User: A phenylalanine sits on a loop of this target, beside a run of hydrophobic strands. The protein is a DUF1642 domain-containing protein from Terrisporobacter, and the design is a 63-residue minibinder.

Target: MNKSDLKDGMVVTIRGGQQCILIERNLFKNNFTLNSTLFDYNEDLTHKKNKNNDIVKVFGIGKLKELWEREEVDWSKVPVGTKVKVSDDEIEWFNAYFIKKSSPITAFYVISAEGKLSDWSYCKLAEKPKEEVTFYDIDKEMHQYCYDHSEMCNRKCDTCGIKYILANYNLTRKDNK

Starting binder: QITAENLFRVRLSLIEIRERNKKAGKSKEEILTEEDIRSVIMKYAGVNPPPKIIKALAKIYRQ

Predicted complex (target, then binder):
Amino acid sequence: MNKSDLKDGMVVTIRGGQQCILIERNLFKNNFTLNSTLFDYNEDLTHKKNKNNDIVKVFGIGKLKELWEREEVDWSKVPVGTKVKVSDDEIEWFNAYFIKKSSPITAFYVISAEGKLSDWSYCKLAEKPKEEVTFYDIDKEMHQYCYDHSEMCNRKCDTCGIKYILANYNLTRKDNK
Amino acid sequence: QITAENLFRVRLSLIEIRERNKKAGKSKEEILTEEDIRSVIMKYAGVNPPPKIIKALAKIYRQ
Repeated sequence: MNKSDLKDGMVVTIRGGQQCILIERNLFKNNFTLNSTLFDYNEDLTHKKNKNNDIVKVFGIGKLKELWEREEVDWSKVPVGTKVKVSDDEIEWFNAYFIKKSSPITAFYVISAEGKLSDWSYCKLAEKPKEEVTFYDIDKEMHQYCYDHSEMCNRKCDTCGIKYILANYNLTRKDNK
Repeated sequence: QITAENLFRVRLSLIEIRERNKKAGKSKEEILTEEDIRSVIMKYAGVNPPPKIIKALAKIYRQ
């Protein structure tokens, strides 16, 4: 869901918990006073100046069920030892291994690559897990690649660019537990 | 909690008025009048909205 997908009459929930209705590029509170304008939003629906105005849910015109919800990490369910990136300024990020998030004062406790315990103001998963794909999905993409490059094909797949198909996926064998 | 749901109550009431009037065979402008919109907003939000807001909502919900 991008800012360009928003239409008049849609309702949003902002990170602060308030709901707003979109009318003519403006977000109005439930008492129809101005909350914010779309000019102050990035294309990813984050607010340029105030994180509490970040849009976290979008509802269609006249729909009670949400059309979109911002994916947020539930840190209480993140296993200890998960690879993360940490920061105090959201500009410079460091690799670490997750231990816990504290409450009510937010601090992310991690172990650095050197094995030292430290705490940080910000944390994110080191990378999004790639979507799990079936063999048939990969096979279909490989056939399309071969079709598109058939005039350049030398029949030597071990030196072929088709290997880049696998580079787009994290392929792991599931353990039988 | 109740105040957080005022926008849904307004939207549901506008849709209910529209659908009732469509079943009655009323024209596009009669299915949801500007006075209907003002009355619903005053009922649930306690405000008399500016005419520009009412006209925008009429354009949105008269479909």

How do they meet?

Model: That phenylalanine is target F32, touched by binder L7, I41, A45, V47 and I53. The binder's first helix lies across target V11, Q19, I21 and F59 and reaches the loop carrying L64, while its third helix covers target I23 and F28. All structures and effects here are computed rather than measured, with each effect judged by comparing predicted interfaces. Each step mutates the baseline, meaning the best binder so far.

User: What comes of F to Y at position 8 and E to D at position 19?

Model: Both lie in the first helix, where F8 touches target Q19, F59 and L64 and E19 has no lasting contact. Predicted binding is improved, and both mutations enter the baseline. Y8 keeps only target L64, but binder R11 and I15 now reach that leucine too, R11 leaves target I61, and binder I2 meets target N30. This regrouping may explain the gain.

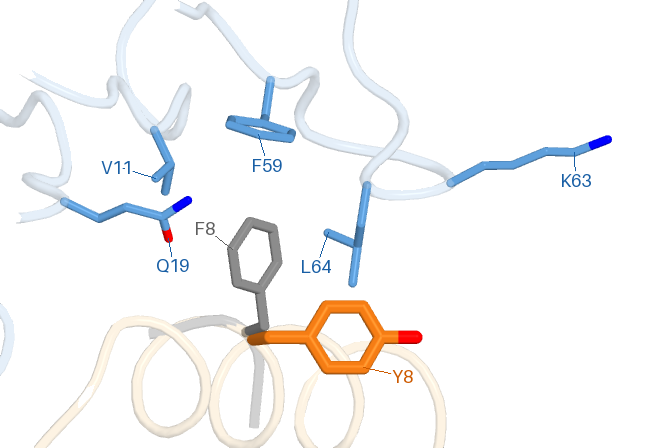
F to Y at position 8 near target F59 and L64, with the old side chain gray, the new one orange and target residues blue. The close-ups each come from a single predicted structure, whose polar contacts are dashed; the text goes by what most predictions agree on, which may be fewer bonds.

User: How about I to L at position 2, R to S at position 11 and K to A at position 23?

Model: I2, in the opening loop, rests on target N30. R11 lies against target V11 and L64 and hydrogen bonds to the G60 backbone, while binder K23 has no steady partner. The calculation strongly disfavors the set. It gives no reliable placement of the binder, so the cause stays open.

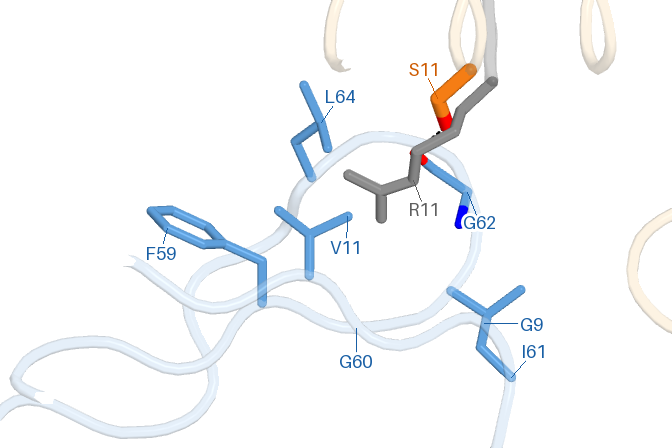
R to S at position 11, near target V11, G60 and L64.

User: And L to A at position 7, R to L at position 11 and V to L at position 47?

Model: L7 nestles among target V11, Q19, C20, I21, N30 and F32. R11 bonds to target G60, and loop residue V47 touches target N31. Predicted binding is greatly reduced, with no dependable pose. Alanine probably leaves a cavity, and a leucine side chain cannot make arginine's hydrogen bond.

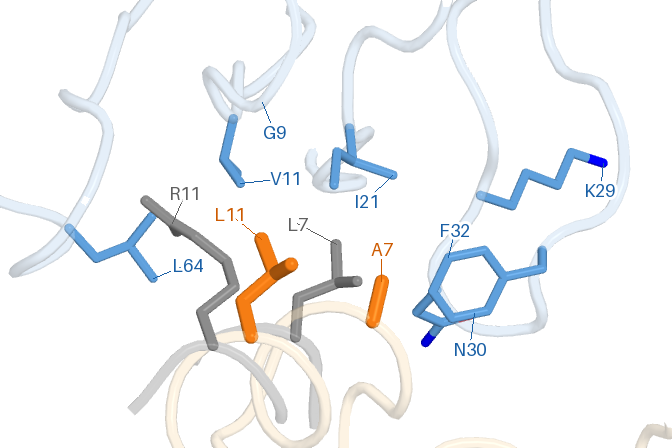
L to A at position 7 and R to L at position 11, near target V11, I21 and F32.

User: What about R to V at position 11, I to A at position 41 and A to W at position 56?

Model: R11 spans target V11, G60 and L64, I41 in the second helix leans on target F32, and A56 grazes target I23 and E24. This step is disfavored by the calculation. W56 covers target I23, E24 and F28, but the new valine keeps only target L64, A41 hardly reaches F32, and binder K52 loses its salt bridge to target E24. The losses seem to outweigh the added packing.

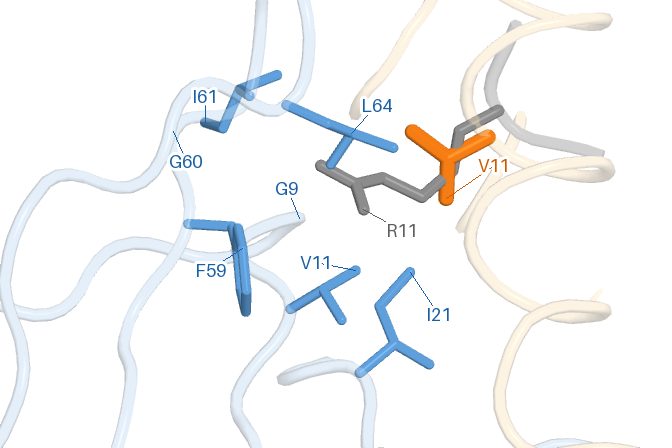
R to V at position 11, with target V11, G60 and L64.

User: Take I to L at position 2, T to Y at position 3, R to Y at position 11 and I to Y at position 41.

Model: I2 touches target N30, T3 makes a backbone hydrogen bond to it, R11 bonds to target G60, and I41 meets target F32. Predicted binding is reduced. The binder shifts, putting Y3 on target Q19 and N30, Y11 on target I61 and G62, and Y41 on F32, with L2 free. Binder L7 loses target Q19, C20 and N30, suggesting that the added bulk partly unseats it.

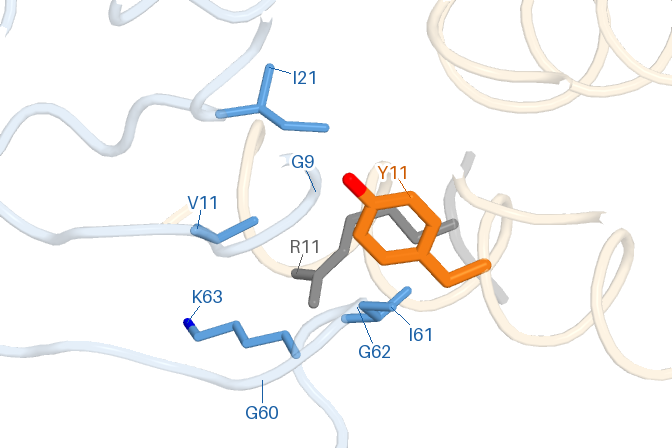
R to Y at position 11, beside target I61 and G62.

User: What follows from I to E at position 2, L to I at position 7, I to V at position 15 and I to S at position 41?

Model: I2 contacts target N30, L7 the hollow around target I21, I15 target L64, and I41 target F32. The combination is heavily disfavored, and the prediction settles on no clear complex. Lost hydrophobic surface is a plausible cause, though no single mutation can be blamed.

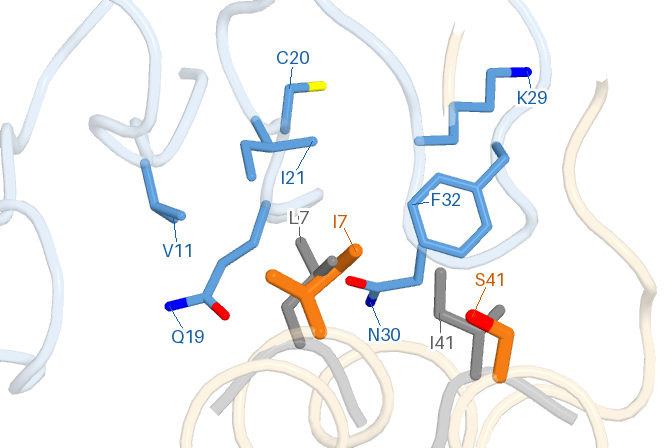
L to I at position 7 and I to S at position 41, near target I21 and F32.

User: And L to I at position 12 with Y to L at position 61?

Model: L12 sits against target L64, and Y61, in the third helix, against target I61. Predicted binding is sharply reduced, and the pose is uncertain. Both replacements are hydrophobic, so shape may matter, whether the altered branching or the missing ring.

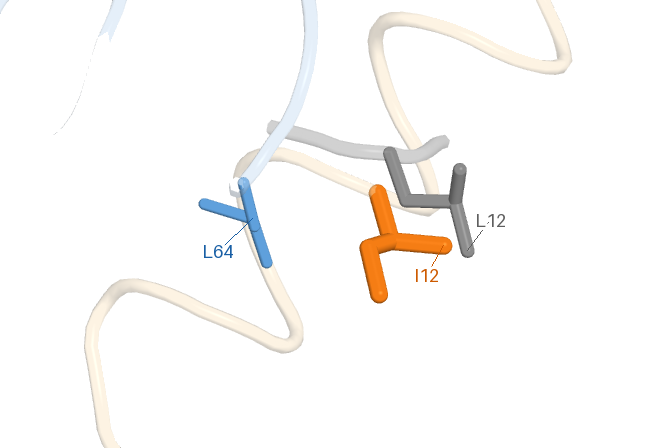
L to I at position 12, next to target L64.

User: How do A to G at position 4, L to F at position 7 and Y to A at position 61 fare?

Model: A4 touches target Q19, L7 fills the hollow, and Y61 covers target I61. They are strongly disfavored by the calculation, which finds no trustworthy arrangement. Glycine may loosen the opening loop, phenylalanine may crowd the hollow, and alanine offers little reach.

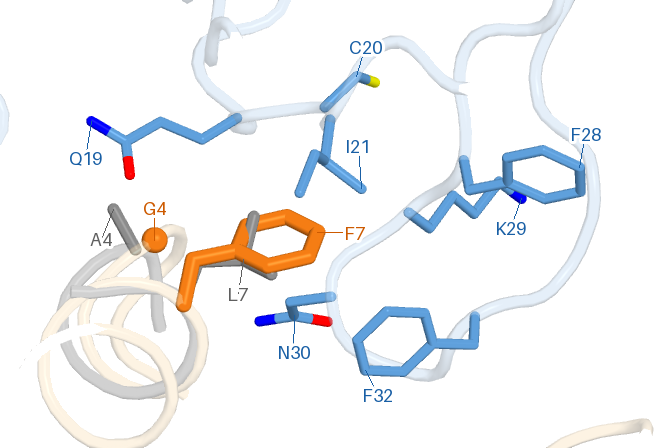
L to F at position 7 and A to G at position 4, near target Q19, I21 and N30.

User: Consider Y to S at position 8, I to W at position 15, K to R at position 52 and I to M at position 60.

Model: Y8 and I15 share target L64, K52 pairs with target E24, and I60 lies over target D8 and G9. There is a large reduction in predicted binding. With the binder's position unresolved, disturbed packing around L64 is only a guess.

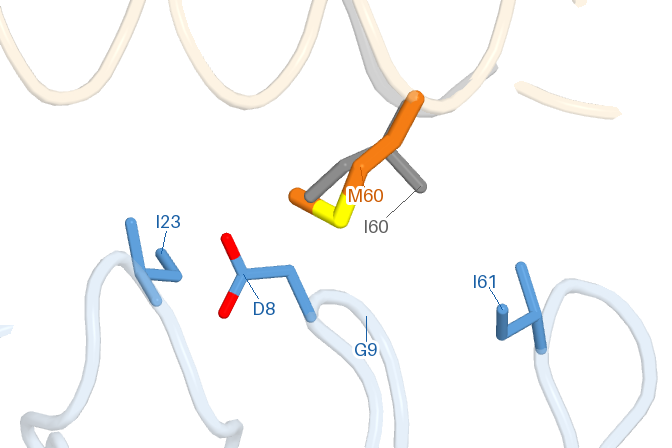
I to M at position 60, by target D8, G9 and I23.

User: What of L to I at position 7, I to F at position 15 and I to Q at position 53?

Model: L7 occupies the hollow, I15 meets target L64, and I53 rests on target I23, F28 and F32. The calculation disfavors this by a wide margin and yields no firm pose. Glutamine's polar amide may be a poor match for that nonpolar patch.

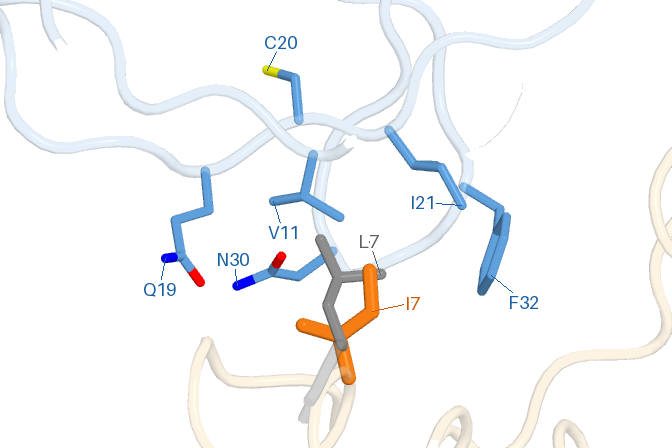
L to I at position 7, among target V11, I21 and F32.

User: And R to F at position 11, L to M at position 12 and I to F at position 53?

Model: R11 and L12 both touch target L64, and I53 covers the patch around target F28. Predicted binding is reduced. In a shifted pose, F11 takes over target I21, I23, F28 and F32, F53 moves to target T33, and M12 skims target I23. Binder T3 loses its hydrogen bond and L7 part of its seat, which likely offsets the new aromatic packing.

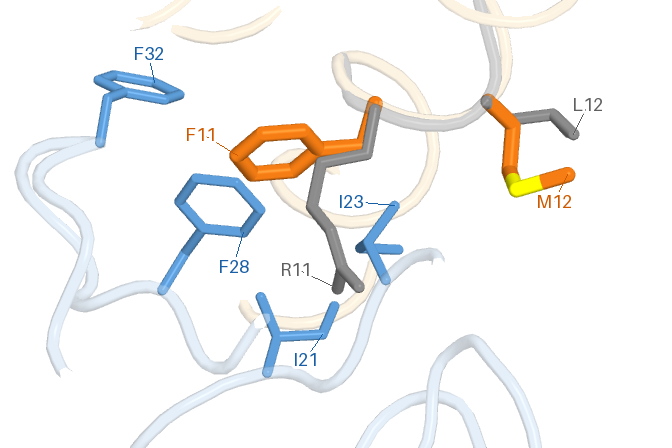
R to F at position 11 and L to M at position 12 near target I23, F28 and F32, with the old binder overlaid on the new pose.

User: What happens with L to I at position 7, V to I at position 47 and I to L at position 53?

Model: The old residues contact the hollow, target N31 and the target F28 patch, respectively. The step is strongly disfavored, leaving no credible predicted complex. Since the chemistry hardly changes, side-chain shape is the likely issue.

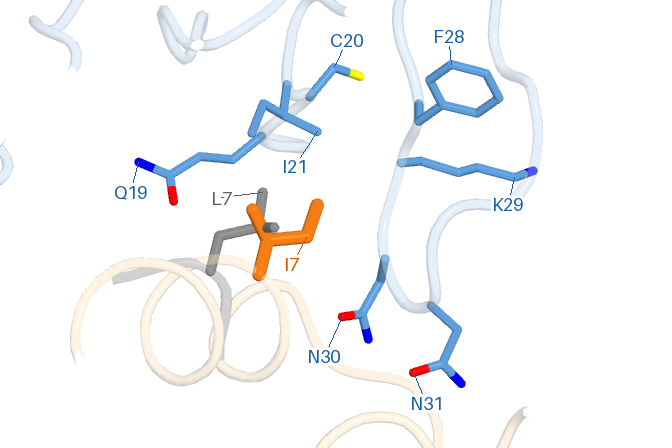
L to I at position 7, with target Q19, I21 and N30.

User: How about A to S at position 4, Y to F at position 8, R to S at position 11 and Y to F at position 61?

Model: A4 touches target Q19, Y8 target L64, R11 target V11, G60 and L64, and Y61 target I61. Predicted binding is greatly improved, and all four join the baseline. The restored F8 spreads over target V11, Q19, F59 and L64, F61 keeps target I61, and both serines make only glancing contact. Binder N6 gains a hydrogen bond to the target N30 backbone, though K52's salt bridge goes. Perhaps a small residue at 11 lets the ring at 8 settle in, but the same serine appears in an earlier disfavored set, so context seems to matter.

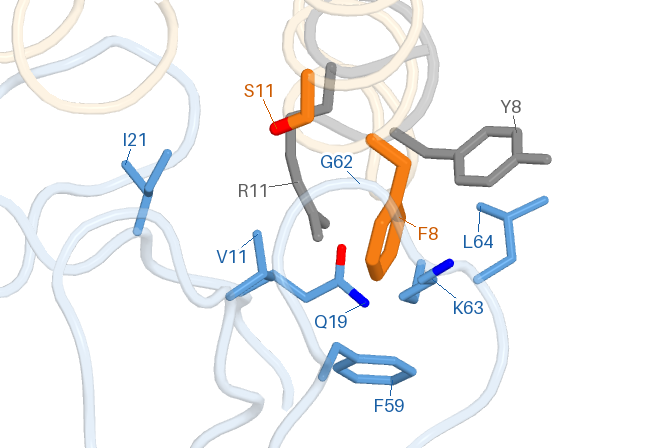
R to S at position 11 and Y to F at position 8, near target V11, F59 and L64.

User: What about I to F at position 2, L to F at position 7 and K to S at position 52?

Model: I2 now only brushes target N30 and N31, L7 remains in the hollow, and K52 has no stable partner. The calculation strongly disfavors the trio. F2 and S52 stay clear of the target. F7 keeps leucine's contacts and adds target K29, but binder N6 loses its hold on N30, so the larger ring may displace its neighbor.

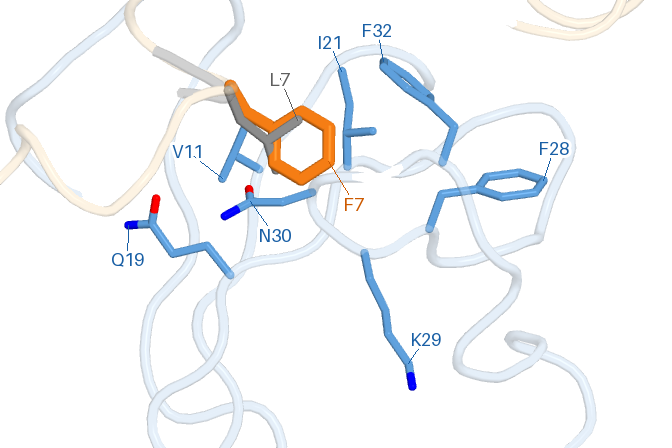
L to F at position 7 near target I21, K29 and N30, with the old binder overlaid on the new pose.

User: Take I to L at position 2, F to M at position 8, V to M at position 10 and L to P at position 12.

Model: I2 grazes target N30 and V10 target F32, F8 covers the patch around target F59, and L12 touches target G62 and L64. Predicted binding is much reduced. L2 is unengaged and M10 reaches F32, while M8 loses target V11, P12 loses G62, and binder N6's hydrogen bond disappears. Proline within a helix probably distorts it.

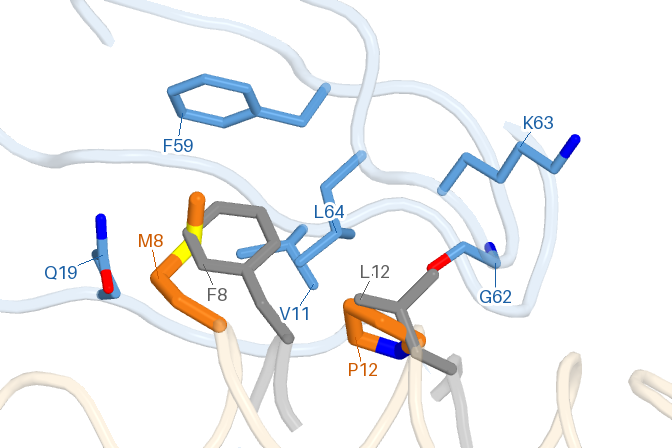
F to M at position 8 and L to P at position 12, by target F59, G62 and L64.

User: And T to Q at position 3, I to M at position 53 and I to K at position 60?

Model: T3 has its backbone bond to target N30, I53 touches target F28, and I60 covers target D8 and G9. These are heavily disfavored by the calculation, with no convincing pose to explain why. Lysine could in principle pair with D8, but compact nonpolar packing may count for more.

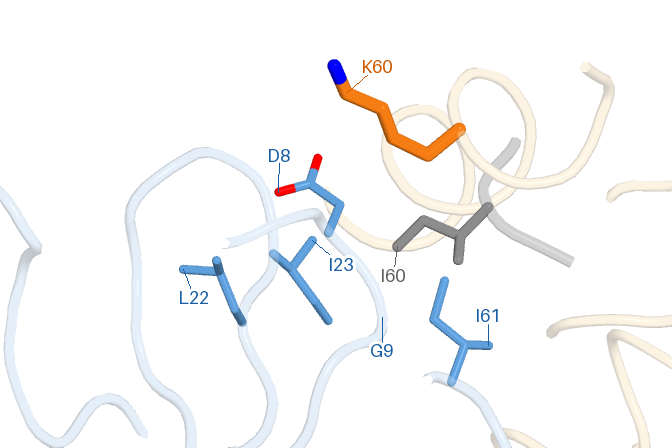
I to K at position 60, near target D8, G9 and I23.

User: What comes of E to N at position 5, N to P at position 6 and L to I at position 12?

Model: E5 scarcely meets target Q19, N6 bonds to the target N30 backbone, and L12 lies on target G62 and L64. The calculation favors this step, making it the baseline. N5 hydrogen bonds to Q19 and N30, P6 rests against N30, and I12 keeps both of leucine's partners. N5 seems to take over the polar role, and proline often suits the start of a helix. Isoleucine's acceptance here hints that its earlier setback owes more to leucine at 61, though the baselines differ.

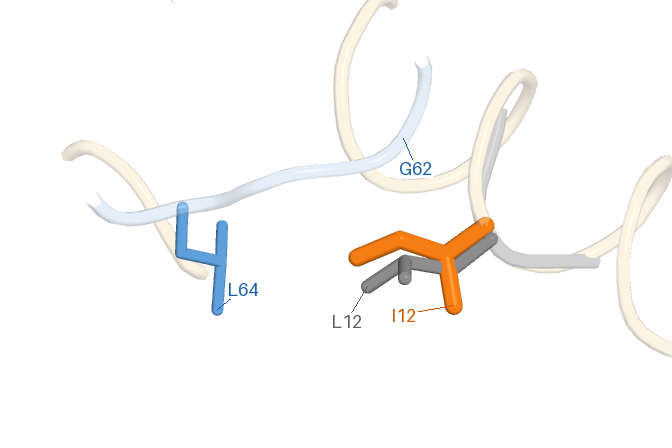
L to I at position 12, beside target G62 and L64.

User: How do P to A at position 6 and A to V at position 45 fare?

Model: P6 touches target N30, and A45, in the second helix, target F32. Predicted binding is reduced. A6 makes no lasting contact, and V45 meets target N31 instead. Binder T3 regains its backbone bond, but N5 loses its bonds to target Q19 and N30, possibly because proline helps hold it in place.

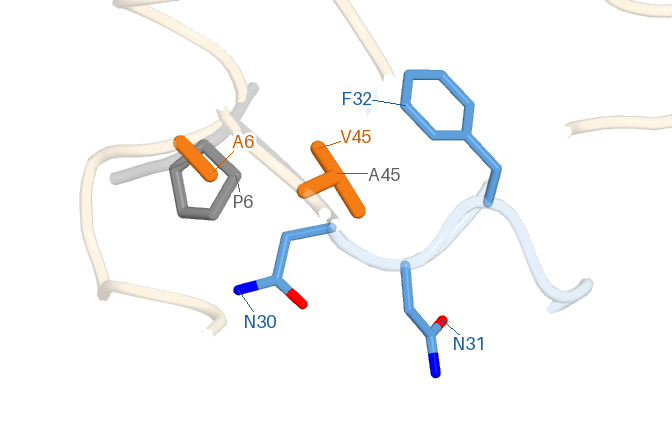
A to V at position 45 and P to A at position 6, near target N30, N31 and F32.

User: And L to K at position 7 with I to V at position 12?

Model: L7 contacts target Q19, C20, I21, K29, N30 and F32, and I12 target G62 and L64. The pair is strongly disfavored by the calculation. K7 hydrogen bonds to the target K29 backbone but loses Q19 and F32, V12 keeps only L64, and binder N5 loses its bond to N30. Placing a charge in the hollow probably costs more than the new bond returns.

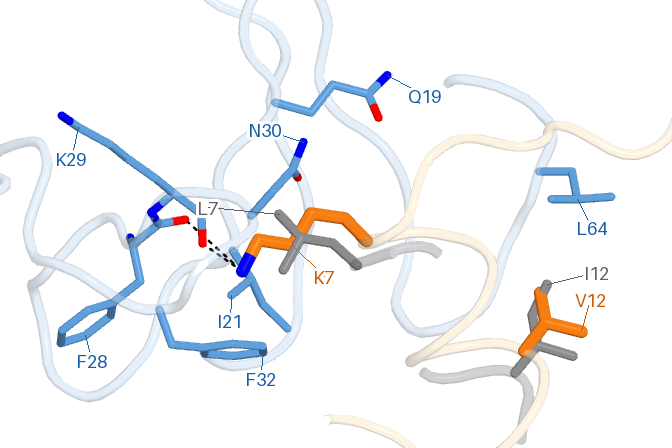
L to K at position 7 and I to V at position 12, with target I21, K29 and L64.

User: Which design comes out best overall?

Model: The baseline carrying S4, N5, P6, S11, I12, D19 and F61, with the original F8 restored. Its predicted binding is greatly improved over the start, and its interface is modelled with confidence.

Final binder: QITSNPLFRVSISLIEIRDRNKKAGKSKEEILTEEDIRSVIMKYAGVNPPPKIIKALAKIFRQ

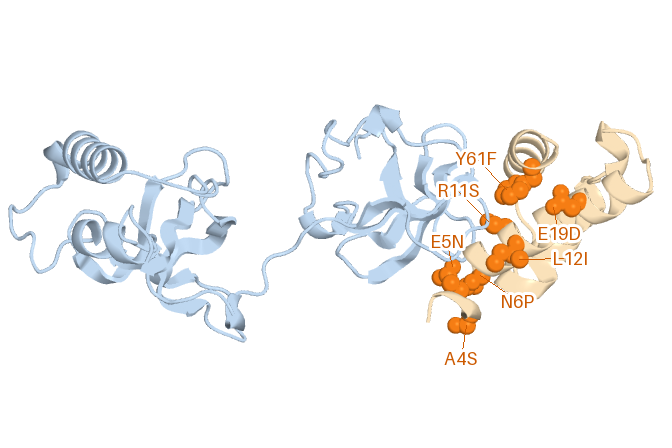
The whole final complex, with the target pale blue, the binder pale orange and side chains that differ from the start as orange spheres.

User: So what does this target want from a binder?

Model: Mutations always come in groups here, so single-position preferences are inferences. The predictions favor leucine at binder position 7, between target I21 and the F32 loop; every set replacing it is strongly disfavored. They also favor phenylalanine at 8 against target V11, F59 and L64, alongside a small serine at 11, and isoleucine or leucine at 12 against target G62 and L64. Binder N5, next to P6, supplies hydrogen bonds to target Q19 and N30.

Elsewhere, they favor closely fitted nonpolar side chains: binder I41 and A45 on target F32, I53 on target I23 and F28, I60 over target D8 and G9, and an aromatic ring at 61 on target I61. They argue against charge at 7 or 60, proline at 12, aromatic bulk at 11, and assuming that similar hydrophobic residues are interchangeable at 7 or 53.